# Side-chain swaps in a minibinder against a Microbacterium TIM barrel protein

The target was a xylose isomerase-like TIM barrel protein from Microbacterium.

Target sequence: MGTSERTTPVALGINTCFAVKRWTRPDEILHIVRDQLGLQMCQLSVDTLPLADPRSAEARTYVREFARAAEVAGVEVHSIFTGLAAYATNLLLSEDVAARDAAEVWYASLIELGGIAGARSVGGHIGALTITTASEPAHRARALDELRERMRRLSDRAKAEGLSTLLFENMAVEREPGSLLEDAVEWERTLSTASVPWQLCLDVGHPVAMAPSEDDDALAPWLATRWATDPMLQLQNSRPGADMHAGFEDADPTNGVNPSRVAAALADAGWRESPLLIEVMPAHELRDDAVVPMLRRTVDVWAKVLA

Starting minibinder sequence: PFEEIIKELLEVENDKEAEERVEKAIKFLLERGLSIKDFAEEARKQNGTAIQRKAFYMFKAKVFSNNKLKDALLK

A model of the two together, with the target as the first chain:
């Protein structure tokens, strides 16, 4: 259980989603991150907060304690991330205006927690159109125009809280903004006047999950793109048709996400300082004593290719 | 407006051919002031083999890795 001898690049870290329903106290989570995994950076999932509710006094208390525990452990809280709770909803694209307004308040509360945590960034899932709205061009266009206005207001809030960026994730579903590369590039461009940038959070597994087959090189165009703000990355393994958030055991596998190729592409793109956050969701009933070894193998794979 | 150039990308049989057809497709869109978003939407409607889909991935990579091409073709 002691400290690993391996050195991990400063930019490599882990999202706390591995801990959901398993380890709830900040000191437990950060012991795993720092002492068992040898990492110095993490991303705090909203799913770790009491009731997944960033507006509550309990959430503020939790985030203060998490930040204190992170400082004690020598771990940076890079960002606070929306998690699966936000993904379960239409969020900023809810069809009811009162629900969209509530989602904006929810997001603003998350931004405030980012300030409390001393995080660089906040974000993740932005919203999902209903199937009906997505299929009707005029309705879709109006919904997305309003979303841009809300995102600009949230950027003002993020600047006021001292954040460097907000994050938008390339989701694996076309009804969710930014899921297609050409759309993600346009989102970044049209929000370029925002107070702080909306930075891509590139989930490397999502283009693979959306691909028709293992032979498709669907991730490569994302890694080749010139972004106005260099992306941060989420590192998770997936397969065509399956958004798995699985770990890694091989630096150069024949299927799924290939860590060696990703690392080479990052070097070519010049994203040497981009945060790289492992986002692995252990199998629902995997024993806790099997979780940490699986995460260590994942860290070892990525630390090796990034060296 | 995209039918002919999409058809040519669907006819590729190897990587070298794909590279040539991708350059032709980029030139085609530039000369006509056409949008990469509209092109990508039409291309997604087509069935293709893995090598043919590779040509479309290469196409996007070449456009979006170059700020001038990105600015000219993104609408």
């Amino acid at each position: 259980m002691g400290t690993s001898e391996r050195t991990t690049p400063v930019a490599l870290g882990i999202n706390t989603c591995f801990a959901v329903k398993r380890w709830t106290r900040p000191d437990e989570i950060l012991h795993i991150v720092r002492d068992q995994l040898g990492l110095q950076m993490c991303q705090l999932s909203v799913d770790t907060l009491p009731l997944a509710d960033p507006r509550s006094a309990e959430a503020r208390t939790y985030v203060r304690e998490f930040a204190r525990a992170a400082e004690v452990a020598g771990v940076e809280v890079h960002s606070i991330f929306t998690g699966l709770a936000a993904y379960a909803t239409n969020l900023l694209l809810s069809e009811d205006v009162a629900a969209r307004d509530a989602a904006e308040v929810w997001y603003a509360s998350l931004i405030e927690l980012g300030g409390i945590a001393g995080a660089r960034s906040v974000g993740g899932h932005i919203g999902a159109l209903t199937i009906t709205t997505a299929s009707e061009p005029a309705h879709r266009a109006r919904a997305l125009d309003e979303l841009r206005e809300r995102m600009r207001r949230l950027s003002d809030r993020a600047k006021a809280e001292g954040l460097s960026t907000l994050l938008f994730e390339n989701m694996a579903v076309e009804r969710e903004p930014g899921s297609l590369l050409e759309d993600a590039v346009e989102w970044e461009r049209t929000l370029s006047t925002a107070s702080v940038p909306w930075q891509l959070c590139l989930d490397v597994g999502h283009p693979v999950a959306m691909a028709p087959s293992e032979d498709d090189d669907a991730l490569a165009p994302w890694l080749a793109t010139r972004w106005a703000t260099d992306p941060m990355l989420q590192l998770q393994n997936s397969r065509p048709g399956a958004d798995m958030h699985a770990g890694f055991e091989d630096a150069d596998p024949t299927n799924g996400v290939n860590p060696s190729r990703v690392a080479a592409a990052l070097a070519d793109a010049g994203w040497r300082e981009s945060p790289l956050l492992i986002e692995v969701m252990p199998a629902h009933e995997l024993r806790d004593d099997a979780v940490v070894p699986m995460l260590r193998r994942t860290v070892d794979v990525w630390a090796k290719v990034l060296a | 407006p995209f039918e002919e150039i999409i058809k040519e990308l669907l006819e590729v049989e190897n990587d070298k051919e794909a590279e040539e057809r991708v350059e032709k497709a980029i030139k085609f869109l530039l000369e006509r002031g056409l949008s990469i978003k509209d092109f990508a939407e039409e291309a997604r409607k087509q069935n293709g083999t893995a090598i043919q889909r590779k040509a479309f991935y290469m196409f996007k990579a070449k456009v979006f890795s170059n700020n001038k091409l990105k600015d000219a073709l993104l609408k």

Every structure described here, and every gain, loss or lack of change, was estimated by computation rather than measured.

## Binder arginines and the loop between them

The first mutant combined R to L at position 44 with K to T at position 75. Binder R44, in helix 3, had rested against target L180 and formed a salt bridge with target E182, while the terminal K75 had no lasting contact. Predicted affinity decreased sharply, and the starting sequence remained the working design. The mutant could not be placed reliably on the target. Loss of the salt bridge was the likelier cause, although neither swap was tested alone.

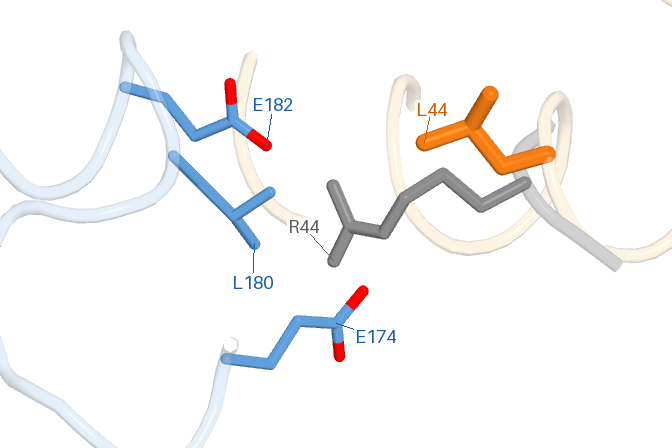
R to L at position 44, overlaid on the earlier pose, with the old side chain gray, the new one orange and target E174, L180 and E182 blue. These views use one predicted model apiece and draw its polar contacts as dashes; the text follows the consensus of the predictions, so the two can differ.

The swap of G to L at position 48 altered a loop residue that made no steady contact with the target. It was predicted to strengthen binding and entered the working design. Binder L48 did not engage the target either, so the contacts did not explain the gain.

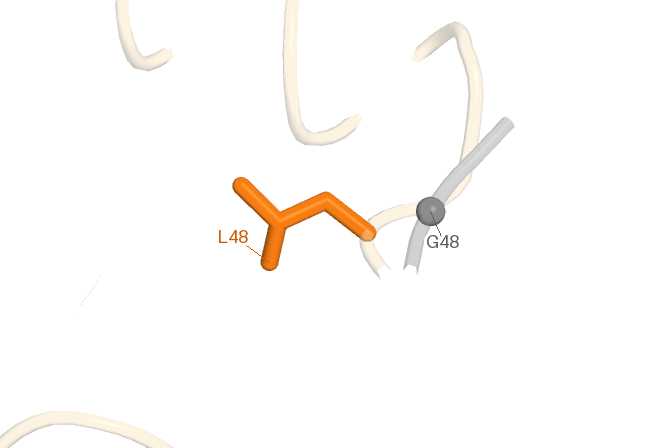
G to L at position 48, with no target residue near enough to be drawn.

In helix 4, R to A at position 53 removed a side chain that lay against target P212 and D216 and paired with the charge of D216. The predicted effect was strongly negative, and R53 was retained. No dependable binding arrangement emerged, probably because alanine offered neither the reach nor the charge to engage this target loop.

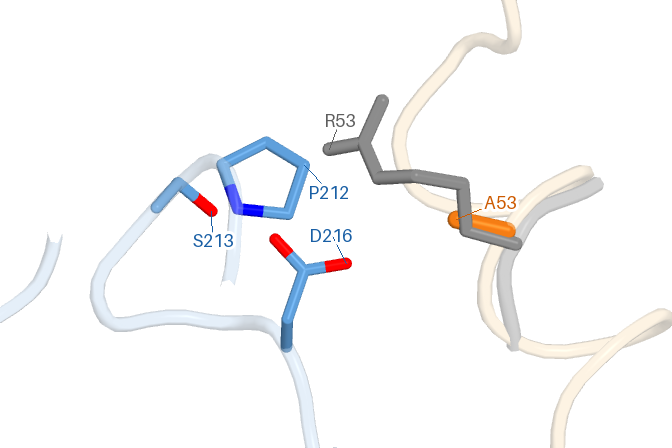
R to A at position 53, overlaid on the earlier pose beside target P212, S213 and D216.

## Around the target helix bearing E182 and R189

The next mutant carried A to K at position 40 and N to Q at position 67. Binder A40, in helix 3, had sat against target E182, and N67, in helix 5, had grazed target R226. Together the swaps were predicted to destabilize the complex severely, and both were dropped. The binder's position became uncertain. Lysine may have been too large for the space at position 40 despite the acidic neighbor, but a contribution from glutamine could not be excluded.

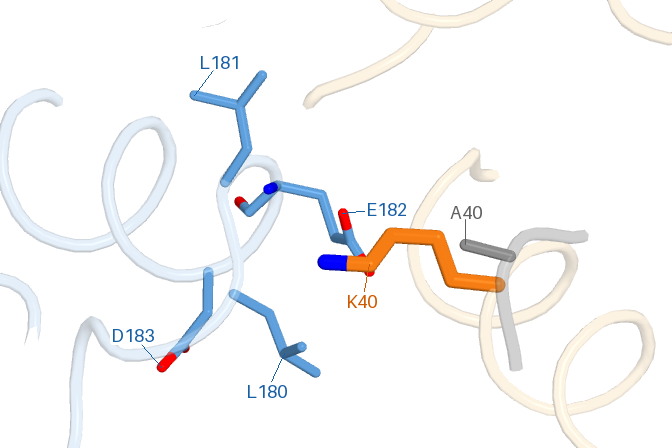
A to K at position 40, overlaid on the earlier pose beside target L180, L181, E182 and D183.

At the binder's C terminus, K to A at position 75 shortened a residue that only brushed target R189 in the working design. Predicted affinity was essentially unchanged, and the swap was not adopted. Alanine made no persistent contact, suggesting that this side chain mattered little to the interface.

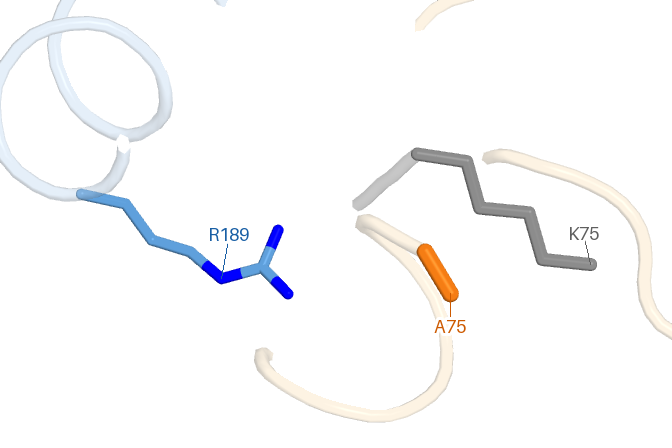
K to A at position 75, with target R189.

Another mutant paired F to L at position 64 with L to W at position 74. Binder F64, in helix 4, had nestled among target L181, E182, V185 and T225, with a hydrogen bond between its backbone and that of target R226. Binder L74, in the terminal loop, had contacted target V185, E186 and R189, with a backbone hydrogen bond to R189. The pair was expected to hurt binding greatly and was discarded. No trustworthy model of the complex resulted. Leucine may have underfilled the phenylalanine site, tryptophan may have crowded the target helix, or both.

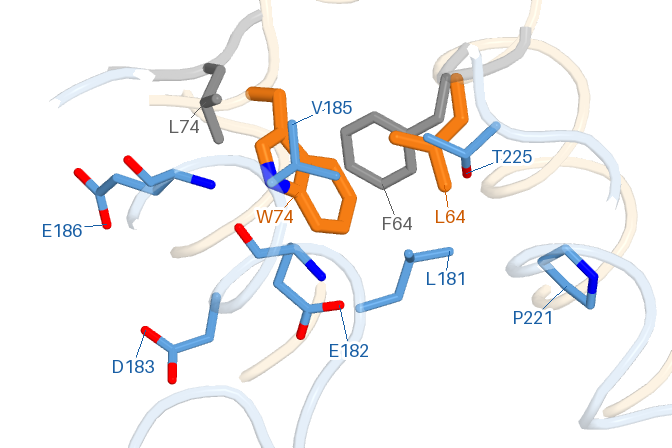
F to L at position 64 and L to W at position 74, overlaid on the earlier pose near target residues including L181, E182, V185, E186 and T225.

Two lysines were then exchanged, K to R at position 37 and K to N at position 60. Binder K37, in helix 3, had lain along target E182 and E186, forming a salt bridge with E186. Binder K60, in helix 4, had touched target L181 and formed a salt bridge with E182. The mutant was predicted to weaken binding, so both lysines stayed. R37 kept the same neighbors but shifted its salt bridge to target D183, while N60 contacted target P221 in place of L181 and E182. Either the altered charge pairing or a short polar group near nonpolar residues could have been responsible.

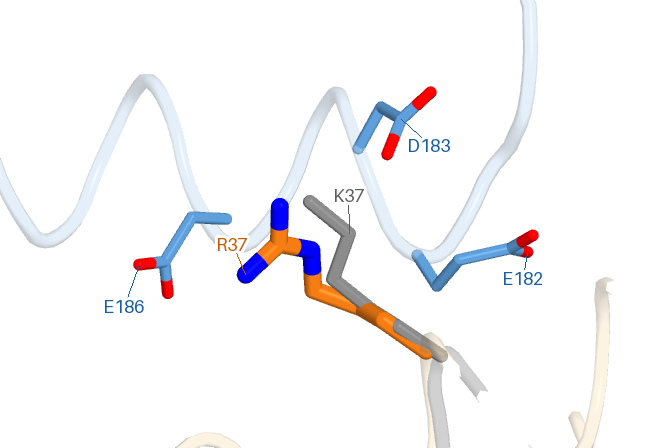
K to R at position 37, with target E182, D183 and E186.

## The target surface from D216 to R226

The swaps Y to I at position 57 and K to Y at position 70 were made together. Binder Y57, in helix 4, had hydrogen-bonded to target D216 and covered D216, D217, A218 and P221. Binder K70, in helix 5, had leaned on target V185 and hydrogen-bonded to the backbone of R226. A large decrease in predicted affinity followed, and neither swap was kept. The new contacts could not be established. Isoleucine lacked tyrosine's broad ring and hydroxyl, a plausible cause that could not be separated from the change at position 70.

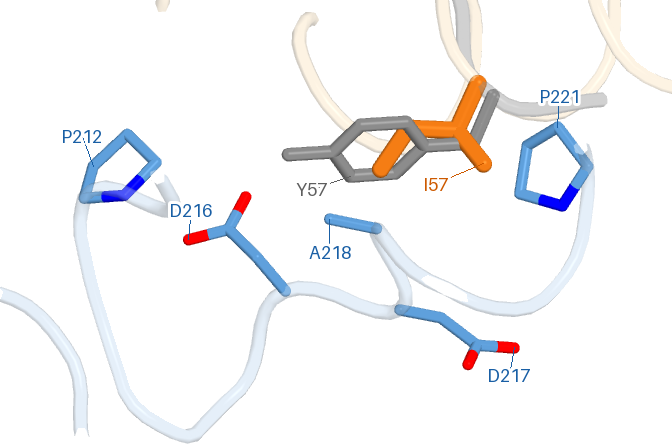
Y to I at position 57, overlaid on the earlier pose beside target P212, D216, D217, A218 and P221.

Further along helix 4, S to Y at position 65 replaced a small residue adjoining target A224. This swap was predicted to weaken binding substantially, and serine was retained. The mutant had no well-defined position on the target, possibly because an aromatic ring did not fit where the two helices met.

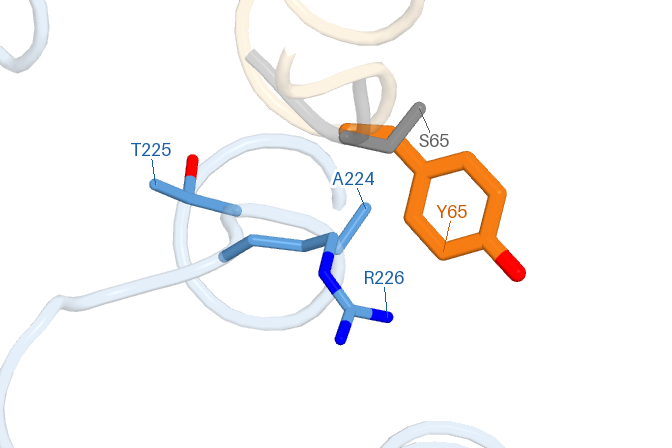
S to Y at position 65, overlaid on the earlier pose beside target A224, T225 and R226.

A further mutant joined Q to E at position 46, a loop site without steady target contact, to Y to R at position 57, where tyrosine had spanned target D216 to A218 and P221. Its predicted effect was markedly negative, leaving the working design as it was. No reliable complex was obtained. With position 46 outside the interface, loss of the tyrosine was the likelier explanation, even though arginine could in principle have paired with the target's aspartates.

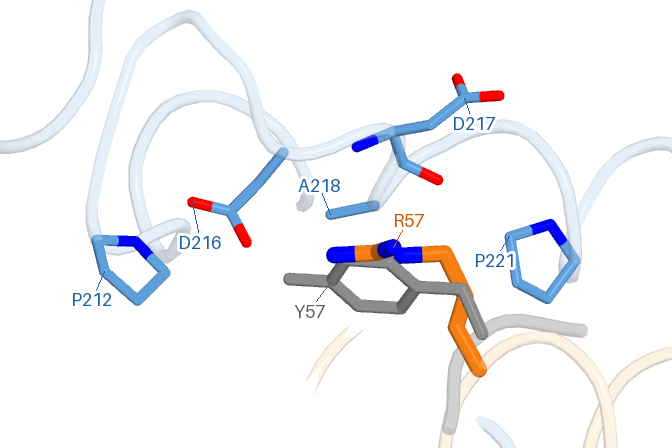
Y to R at position 57, overlaid on the earlier pose beside target P212, D216, D217, A218 and P221.

## The contact face of binder helices 4 and 5

The following mutant contained N to D at position 66 and K to I at position 70. Binder N66, in a loop, had no regular partner, whereas K70 had contacted target V185 and the backbone of R226. The pair was predicted to stabilize the complex, and both swaps joined the working design. D66 lightly touched target R226, I70 settled against target R189, and binder N67 gained a hydrogen bond to R189. Isoleucine may have suited the nonpolar stem of R189, and aspartate the charge of R226, but their shares were not resolved.

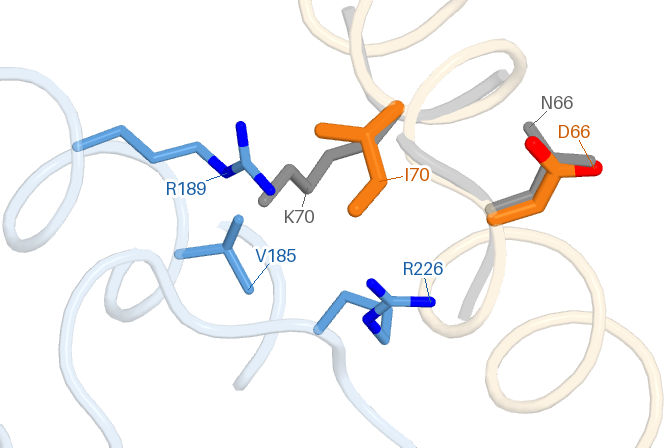
K to I at position 70 and N to D at position 66, with target V185, R189 and R226.

Next came R to W at position 21 with K to L at position 60. Binder R21, in helix 2, had no sustained target contact, while K60 had met target L181 and P221 and formed a salt bridge with E182. Predicted affinity increased, and both swaps were carried forward. W21 found no steady partner, L60 only skimmed those same target residues, and binder S65 lost its contact with target A224. These contacts did not account for the gain, although they suggested that the salt bridge from position 60 was dispensable.

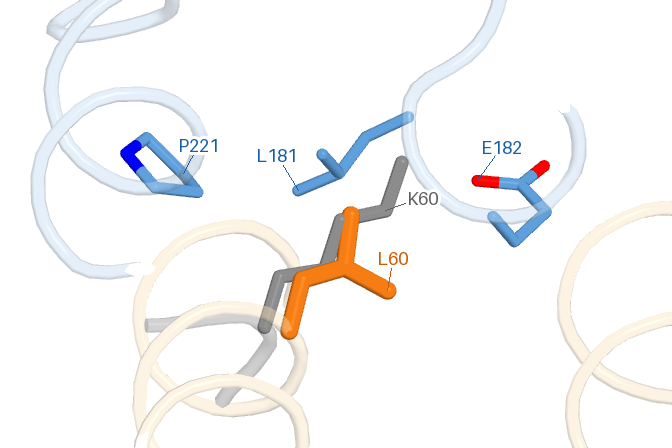
K to L at position 60, with target L181, E182 and P221.

The swap of Y to M at position 57 was tested with L to Y at position 74. Binder Y57 had hydrogen-bonded to target D216 and lain across D216 to A218, and L74 had touched target V185 and E186. The combination was expected to hurt binding considerably and was set aside. M57 reached only target P221, while Y74 kept leucine's contacts and added a hydrogen bond to the backbone of target E182. Binder S65 and N67 gained contacts with target A224 and R226, respectively, but binder K37 lost its contact with E182 and its salt bridge with D183. The losses at positions 57 and 37 probably outweighed the additions.

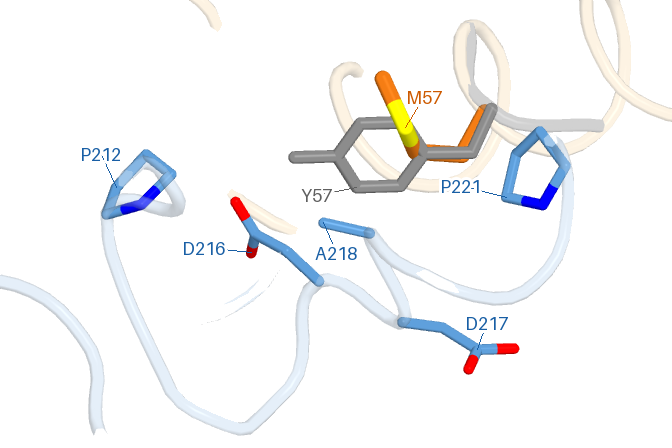
Y to M at position 57, with target P212, D216, D217, A218 and P221.

The single swap of I to E at position 70 placed an acid where isoleucine had rested on target R189. It was predicted to destabilize the complex, and isoleucine was kept. E70 formed a salt bridge with R189, but binder N67 traded its hydrogen bond to R189 for contact with target R226. Binder K37 and L74 also lost contact with target E182 and V185, respectively. The new charge pair apparently did not repay the disruption around it.

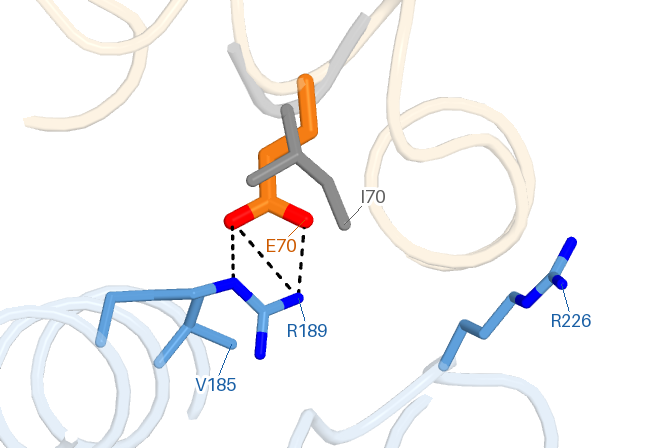
I to E at position 70, with target V185, R189 and R226.

## The whole interface

The best design carried R to W at position 21, G to L at position 48, K to L at position 60, N to D at position 66 and K to I at position 70. Its predicted affinity was far higher than that of the starting design, and its interface was modelled with confidence.

Final sequence: PFEEIIKELLEVENDKEAEEWVEKAIKFLLERGLSIKDFAEEARKQNLTAIQRKAFYMFLAKVFSDNKLIDALLK

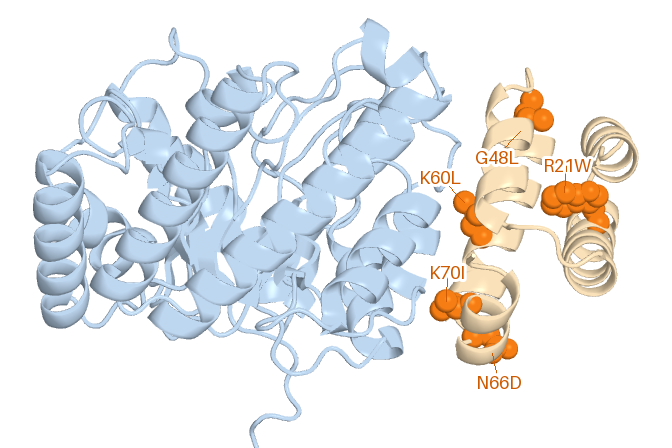
The whole final complex, with the target pale blue, the binder pale orange and side chains that differ from the start as orange spheres.

The predictions favored long, positively charged binder residues opposite the target's acids: K37 at D183 and E186, R44 at E182, and R53 at D216. They also favored aromatic rings on helix 4, with Y57 over target D216 to A218 and F64 among target L181, V185 and T225. Of these, only R53 was tested alone. Along the target helix, the preferred binder offered a hydrogen bond from N67 to R189 and aliphatic side chains at positions 70 and 74, while position 60 accepted leucine. The predictions argued against shortening R53, placing an acid at position 70 or adding bulk at position 65 and, less certainly, against enlarging A40 or replacing either aromatic residue.